The target was a rhodanese domain-containing protein from Halovivax.

Target sequence: MNRRAYLAATGVTTVSVFLGGCLSDDEDRPPHPGTTLDDPSEYDVSPTGGYNVPLAPVTDVYGSYLDDDLLVLDARSEAAYSRSRVEEAKLSPAGAPDFDHPTADVATDRRIVTYCGCPHHLSTARAAELYDEGFETVYAIDEGFGGWTDNGYPTAGSGTAKPVSYVVEGNTDAADAGEQVWLREPETRQQYVARIKSNGTWAMHFEFVEVDDDTLAVLELPNGTIERTLGDLSSETVRL

Starting minibinder: HEYTYQDLEDIAQDMPPELARQLRYFYREIKRENGAAAARRFLRAFDALDPEDRRELLRELRENYDGKWYLQ

Predicted structure:
């Protein structure tokens, strides 16, 4: 009864639930999904760093991954990359200009897909950096790495470090809306980024490895930098 | 007023990653099957829910979504 009444307001029975790769145990890879990447103009965009970054559905990305010479970049940290990543992806962390990025000798007409965790904050930041360098076609995976793994698409990695989850929230001047807030752990080179909303608020939901509540982190805001432990940052709303 | 993809980003940013991923999935599927206007109406309805009702709606969608989203 409640289930049927609820569905009448939102829809009927579902067939296509995106709950990961529910494929047979006898198969190594999900089959080609029957779709591929479209022209960037066909997708919703994330306005990031002065660029409109196209957000491609993970199924379109996977279709092109199987068909094309697609360069896939992991915009997360080395720790996240080592633990689990898209098979054959190359590490290219967002917000790391001193990193030896694998794109240095890549032709700017190469199609690139970036991805990160949840949802695509780091990947859109990395894509904007690539557009700024003159790359012509860069997508971010809309559903992030979680979408890739939920579909059972191929992964690599063997890291066993246990992640620790944090929520860091802040209230910043609304005049800074659209700008980014970065949280960095410099010893492990782990970072996260959030967008300041129109009302000045922002939130980060992230997982780091090899950290605890006493680990110092650097929070970079448009008008200043704060150094605090992860425990302190997560215990109260950050204000400037 | 008229919800955009940026509103999806803002809503998802405030959610635990697993739930944010589910929201994005259903937004995309509703848009693909029913068009952009239906996806915006879904997002408006979702935004009006408190966290518990958000989790419940996503659970119901995981169990019962059939590619249609009927709006009021």
């Amino acid at each position: 009864m409640n289930r049927r009444a609820y569905l009448a307001a939102t829809g009927v029975t579902t067939v296509s639930v995106f709950l990961g790769g529910c494929l047979s145990d006898d198969e190594d890879r999900p089959p080609h999904p029957g779709t591929t990447l479209d022209d960037p103009s066909e997708y919703d965009v994330s306005p990031t760093g002065g660029y409109n970054v196209p957000l491609a559905p993970v199924t379109d990305v996977y279709g092109s991954y199987l068909d094309d010479d697609l360069l896939v970049l992991d915009a997360r940290s080395e720790a996240a990359y080592s633990r689990s990543r898209v098979e054959e992806a190359k590490l290219s962390p967002a917000g790391a200009p001193d990193f030896d990025h694998p794109t240095a000798d890549v032709a700017t007409d190469r199609r690139i897909v970036t991805y990160c965790g949840c949802p695509h904050h780091l990947s859109t930041a990395r894509a904007a950096e690539l557009y700024d360098e003159g790359f012509e076609t860069v997508y971010a995976i809309d559903e992030g790495f979680g979408g890739w793994t939920d579909n059972g698409y191929p992964t690599a990695g063997s890291g066993t470090a246990k992640p620790v989850s944090y929520v860091v929230e802040g209230n910043t001047d609304a005049a800074d809306a659209g700008e980014q807030v970065w949280l960095r752990e410099p010893e492990t080179r782990q970072q996260y980024v959030a967008r300041i909303k129109s009302n000045g608020t922002w939130a980060m939901h992230f997982e780091f490895v090899e950290v605890d509540d006493d680990t110092l982190a650097v929070l970079e805001l448009p008008n200043g930098t704060i150094e605090r432990t992860l425990g302190d940052l997560s215990s109260e709303t950050v204000r400037l | 007023h008229e919800y955009t993809y940026q509103d999806l980003e803002d809503i998802a940013q405030d959610m635990p990653p697993e739930l944010a991923r589910q929201l994005r999935y259903f937004y995309r599927e509703i848009k693909r099957e029913n068009g952009a206007a239906a996806a915006r109406r879904f997002l408006r309805a979702f935004d009006a829910l408190d966290p518990e009702d958000r989790r419940e709606l996503l659970r119901e969608l995981r169990e019962n979504y059939d590619g249609k989203w009927y709006l009021q």

All structures and binding outcomes here were predicted by computer, not measured.

Round 1 made Y25R in the binder's helix 2 and W69F in its tail, where neither residue had lasting contact with the target. The pair was predicted to be tolerated, with no gain, and was not kept. The binder shifted, but R25 stayed free and F69 only grazed the target's Y6.

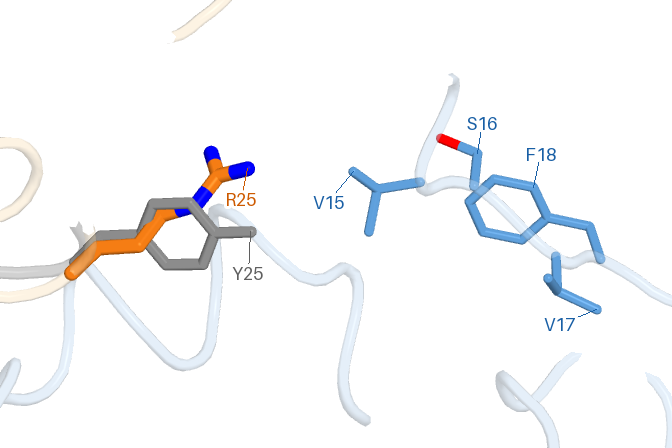
Y25R near target V15, S16, V17 and F18, with the old side chain gray, the new one orange and the target's residues blue. The close-ups each come from a single predicted structure, whose polar contacts are dashed; the text goes by what most predictions agree on, which may be fewer bonds.

Round 2 combined Y5M, R28H and L57I. In helix 1, Y5 had rested against the target's D44 and L55 and hydrogen-bonded to D142. In helix 2, R28 had met target P57 and formed a salt bridge with D142, while the binder's L57 had been free. The predicted effect was neutral, so the starting design stayed. In an altered pose, M5 still touched D44 and L55, and H28 touched P57 and hydrogen-bonded to D142, perhaps preserving enough of both roles.

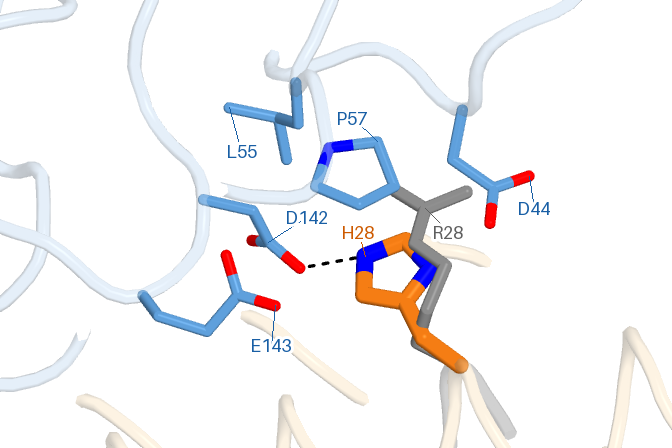
R28H with target P57, D142 and E143.

Round 3 tried R24I in helix 2, where the arginine had a hydrogen bond to the target's H120 and a salt bridge with D142. It was predicted to boost binding greatly and became the current lead. I24 lay against D142, and the binder resettled with its E9 hydrogen-bonded to target S46. A compact, branched side chain may have fitted better than a long, flexible one, even at the cost of a salt bridge.

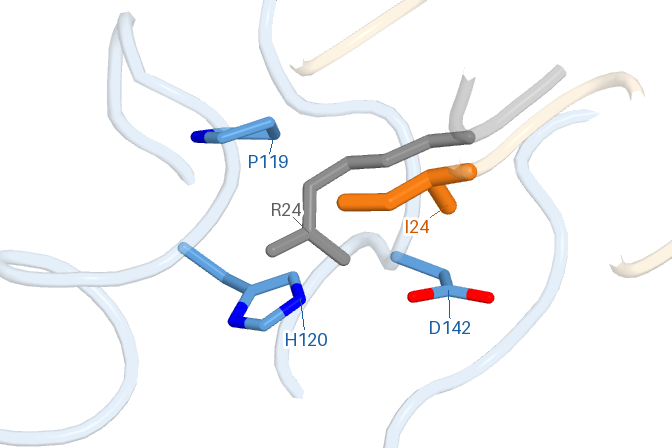
R24I with target P119, H120 and D142.

Round 4 introduced Q13H, P16I and P17E. Q13 had touched the target's H121 and A194 and hydrogen-bonded to the backbone of R195. Both prolines, at the turn into helix 2, had leaned on target H205, and P17 also on C118. The variant was predicted to bind far worse and was dropped. It could not be placed reliably on the target, possibly because it lost both a backbone anchor and the turn's rigidity.

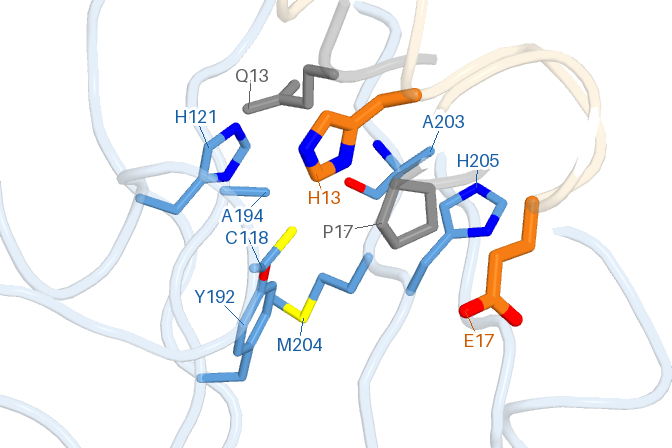
Q13H and P17E with target C118, H121, A194 and H205.

Round 5 made W69Y at a tail position with no regular partner on the target. Predicted binding was essentially unchanged, and the current lead stood. The binder moved, but Y69 found no partner either.

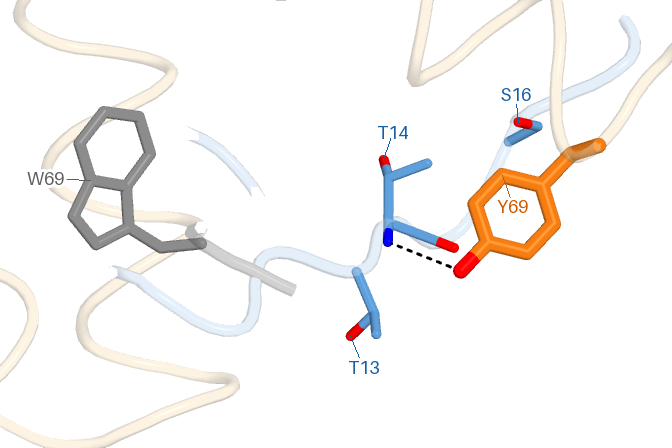
W69Y near target T13, T14 and S16, with the old binder laid onto the new pose.

Round 6 paired Q6M with E63M. Q6, in helix 1, had touched the target's R195, while E63, in helix 4, had been free. Both together were predicted to be tolerated, without benefit, and were set aside. M6 lay against target P47 instead, apparently an even trade, and M63 stayed free.

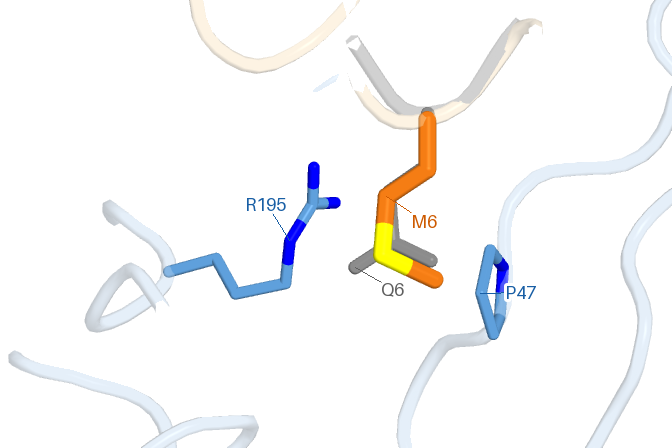
Q6M with target P47 and R195.

Round 7 tested Q6T, again changing the neighbor of target R195, along with W69Y in the unengaged tail. The predicted effect was negligible and neither was kept. T6 made a backbone-mediated hydrogen bond with R195, but the binder shifted and its R28 lost a salt bridge to target E143, changes that may have canceled out.

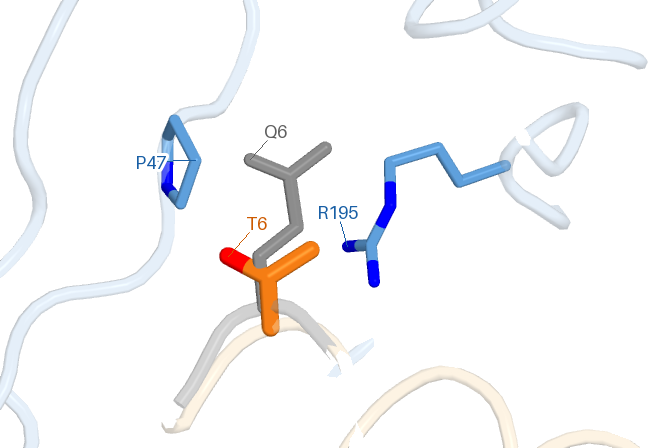
Q6T with target P47 and R195.

Round 8 brought Q6D, A39L and Y70F. Q6 had met the target's R195, the tail's Y70 had met target R3, and A39 in helix 3 had been free. The set was predicted to diminish binding and was discarded. D6 only brushed target P47 and R195, forming no salt bridge, and neither L39 nor F70 engaged the target. The lost contacts may have outweighed those gained elsewhere.

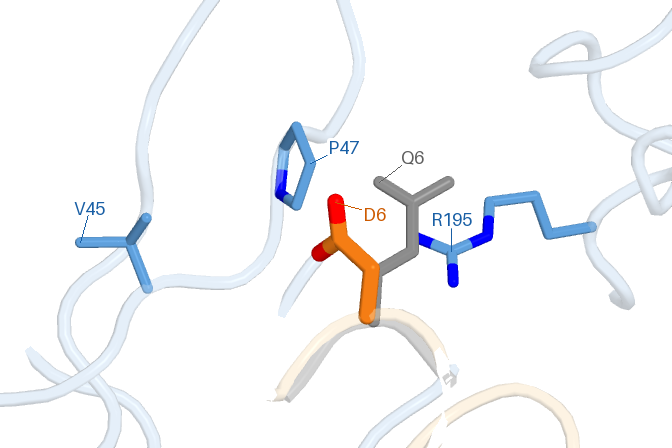
Q6D with target V45, P47 and R195.

Round 9 tried E63M alone, at a position without a target partner. It was predicted to leave binding about the same and was not adopted. M63 remained free. As in round 6, the binder's R21 gained target E143 while its P16 lost target H205, so that exchange did not require Q6M.

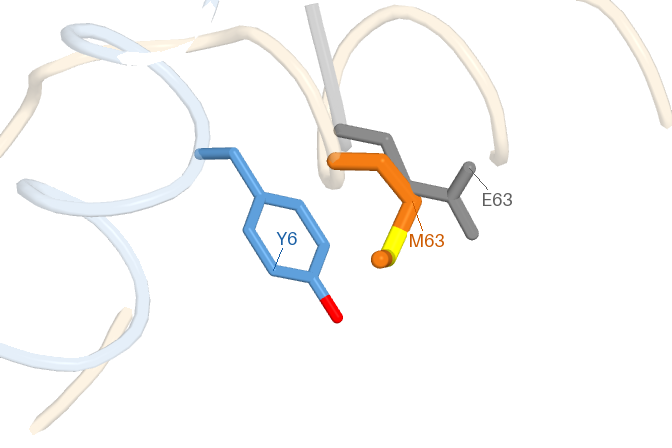
E63M near target Y6.

Round 10 made Y5W and E9Y in helix 1. Y5 had contacted the target's D44, L55 and D142, while E9 had hydrogen bonds to S46 and H120 and a salt bridge with R195. The predicted effect was strongly negative, and the pair was rejected. In a changed pose, W5 lay along target D44, V45 and P47, and Y9 took over L55 and D142. The bulky rings probably crowded this patch, and E9's polar links were lost.

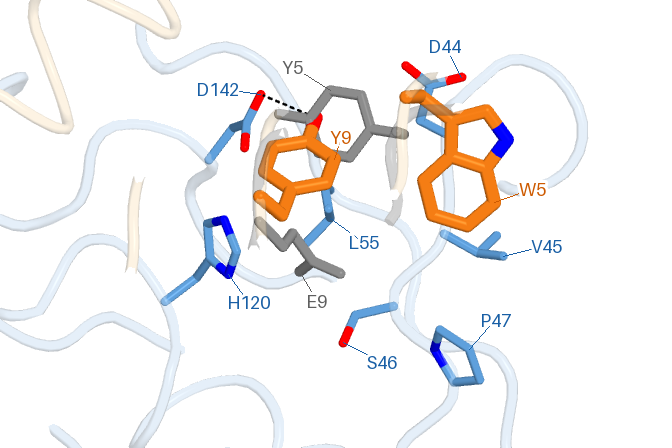
Y5W and E9Y with target D44, L55, H120 and D142.

Round 11 combined D10Q, Q13N and K31Y. D10 and K31 had formed salt bridges with the target's R195 and D44, respectively, and Q13 had reached H121, A194 and the R195 backbone. The combination was predicted to be very damaging and was dropped. The binder moved and both salt bridges vanished. N13 held only target H121, perhaps being too short to reach the strand carrying R195.

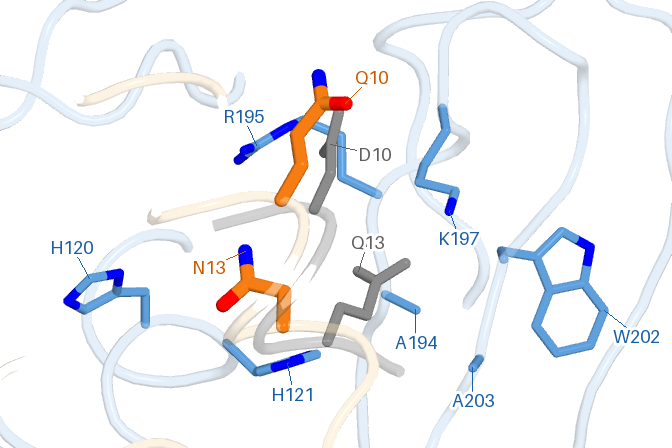
Q13N and D10Q with target H121, A194, R195 and K197.

Round 12 introduced Y5R, A36E and D66N. Y5 had sat among the target's D44, L55 and D142, the tail's D66 had a backbone-mediated hydrogen bond with target Y6, and A36 in helix 3 had been free. This variant was predicted to bind better and became the current lead. R5 formed salt bridges with both D44 and D142, while E36 and N66 made no lasting contact. Placing a positive charge between the acids was the likeliest cause, though Y5R was not tested alone.

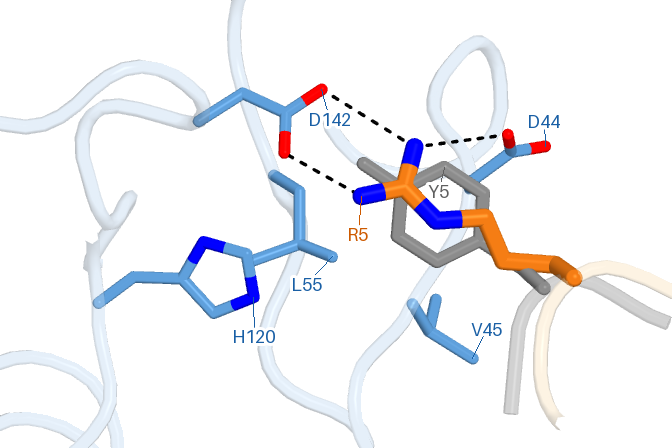
Y5R with target D44, L55 and D142.

Round 13 made P17S and I24M. P17 had nestled against the target's C118 and H205, and I24 against D142. The pair was predicted to diminish binding sharply and was not kept. S17 retained only C118, and M24 turned to target H120, as the original arginine had. Both swaps gave up a compact, constrained shape, which may have loosened helix 2's fit.

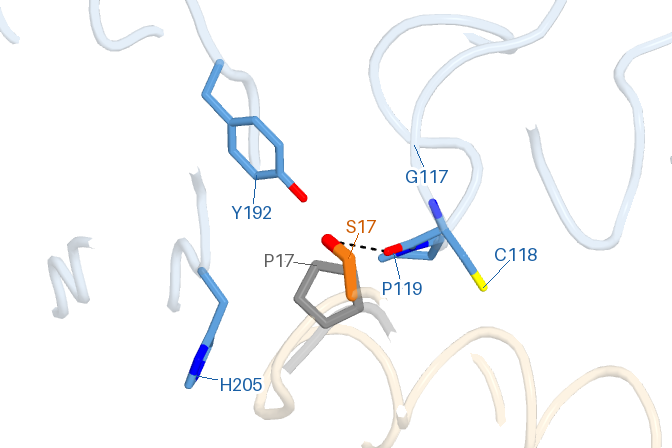
P17S with target C118, P119 and H205.

Round 14 paired Q6T with R40S. Q6 by then only skimmed the target's P47 and R195, and R40 in helix 3 had no partner. The pair was predicted to be advantageous and became the current lead. Neither new residue held onto the target, so the contacts did not explain the gain. Q6T had also been part of the neutral round 7, on an earlier design.

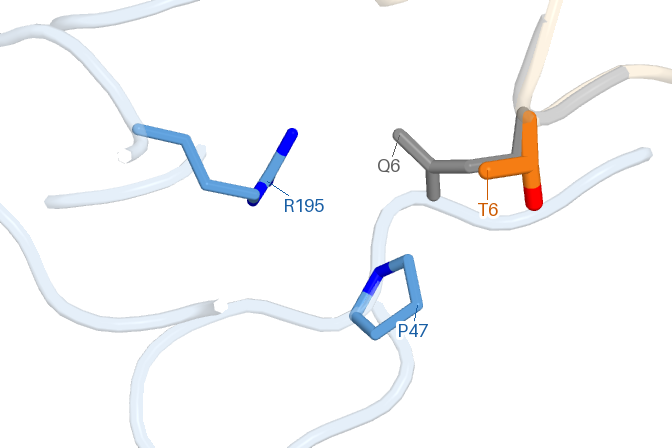
Q6T with target P47 and R195.

Round 15 tested D10W, Q13E and M15I. D10 had lain against the target's K197, Q13 had held H121, A194 and the R195 backbone, and the loop residue M15 had grazed H205. The predicted effect was negative, so the current lead stayed. In a shifted pose, W10 still met K197 and I15 still grazed H205, but E13 kept only H121. Glutamate lacks glutamine's hydrogen-bond donor, which could explain the lost link to R195.

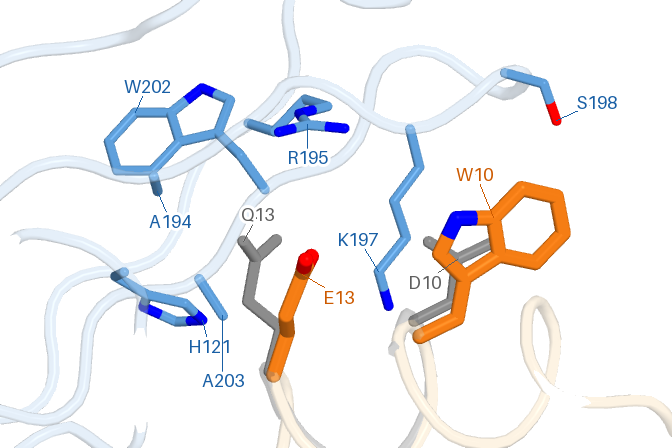
Q13E and D10W with target H121, A194, R195 and K197.

Round 16 brought E9A, I24L and Y25E. E9 had hydrogen-bonded to the target's H120, I24 had touched D142, and Y25 had brushed E143. The variant was predicted to bind much worse and was discarded. L24 reached both D142 and E143, but A9 lost contact and E25 sat near target D150. The missing hydrogen bond and the repulsion between acids were both plausible causes.

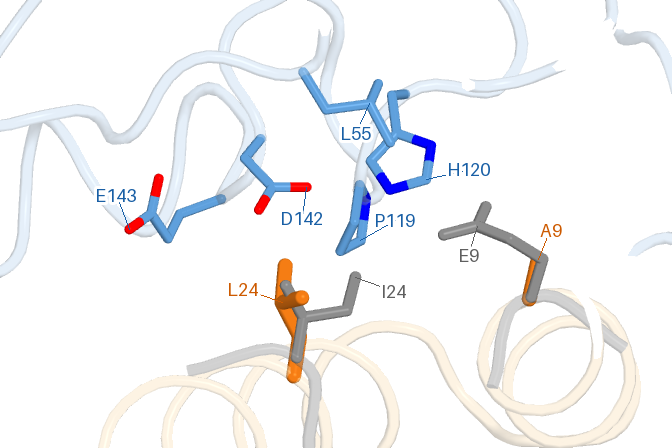
I24L and E9A with target H120, D142 and E143.

Round 17 made R5L, R28L and L71R. R5 had salt bridges with the target's D44 and D142, R28 had them with D142 and E143, and the tail's L71 had been free. The set was predicted to be severely damaging and was rejected. No dependable binding arrangement emerged, probably because leucines could not balance the target's clustered negative charges.

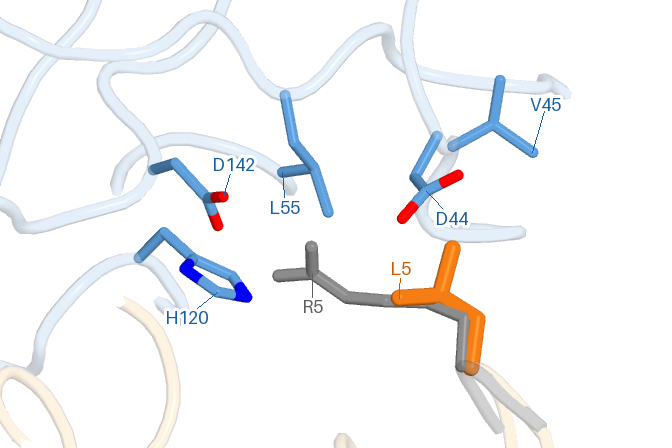
R5L with target D44, L55 and D142, with the variant laid onto the earlier design's pose.

Round 18 tried R28K alone, replacing the arginine that lay against the target's P57 and paired with D142 and E143. It was predicted to bind far worse and was not kept. K28 retained both salt bridges but lost P57, and the binder moved. Charge alone seemed insufficient: arginine's flat end may have rested on the proline, as the tolerated histidine's ring could have in round 2.

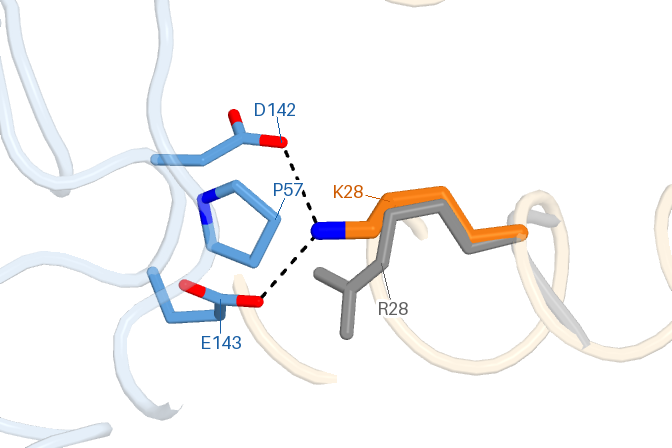
R28K with target P57, D142 and E143, with the old binder laid onto the new pose.

The best design came from round 14 and carried Y5R, Q6T, R24I, A36E, R40S and D66N. It was predicted to bind far better than the start, with a confidently modelled interface.

Final sequence: HEYTRTDLEDIAQDMPPELARQLIYFYREIKRENGEAAASRFLRAFDALDPEDRRELLRELRENYNGKWYLQ

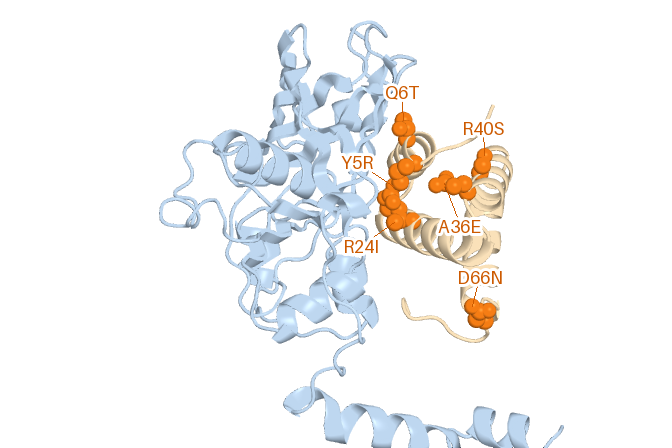
The final complex, with the target pale blue, the binder pale orange and side chains that differ from the start as orange spheres.

The predictions favored an interface carried by the binder's first two helices and the turn between them. The target's acids suited positive side chains: binder R5 and K31 at D44, R5 and R28 at D142, R28 at E143, and R21 at D150. Single mutations gave the clearest lessons, favoring isoleucine over arginine at binder position 24 and arginine over lysine at 28.

The final design also kept E9 bonded to target H120, Q13 to the R195 backbone, and D14 to K197 and H205, with P16 and P17 against H205. The predictions advised against bulky rings at both 5 and 9, leucines at both 5 and 28, an acid at 25, and replacing E9, Q13 or the prolines, although all those changes were tried only in combinations. Positions 63 and 69 tolerated the substitutions tried but offered no predicted gain.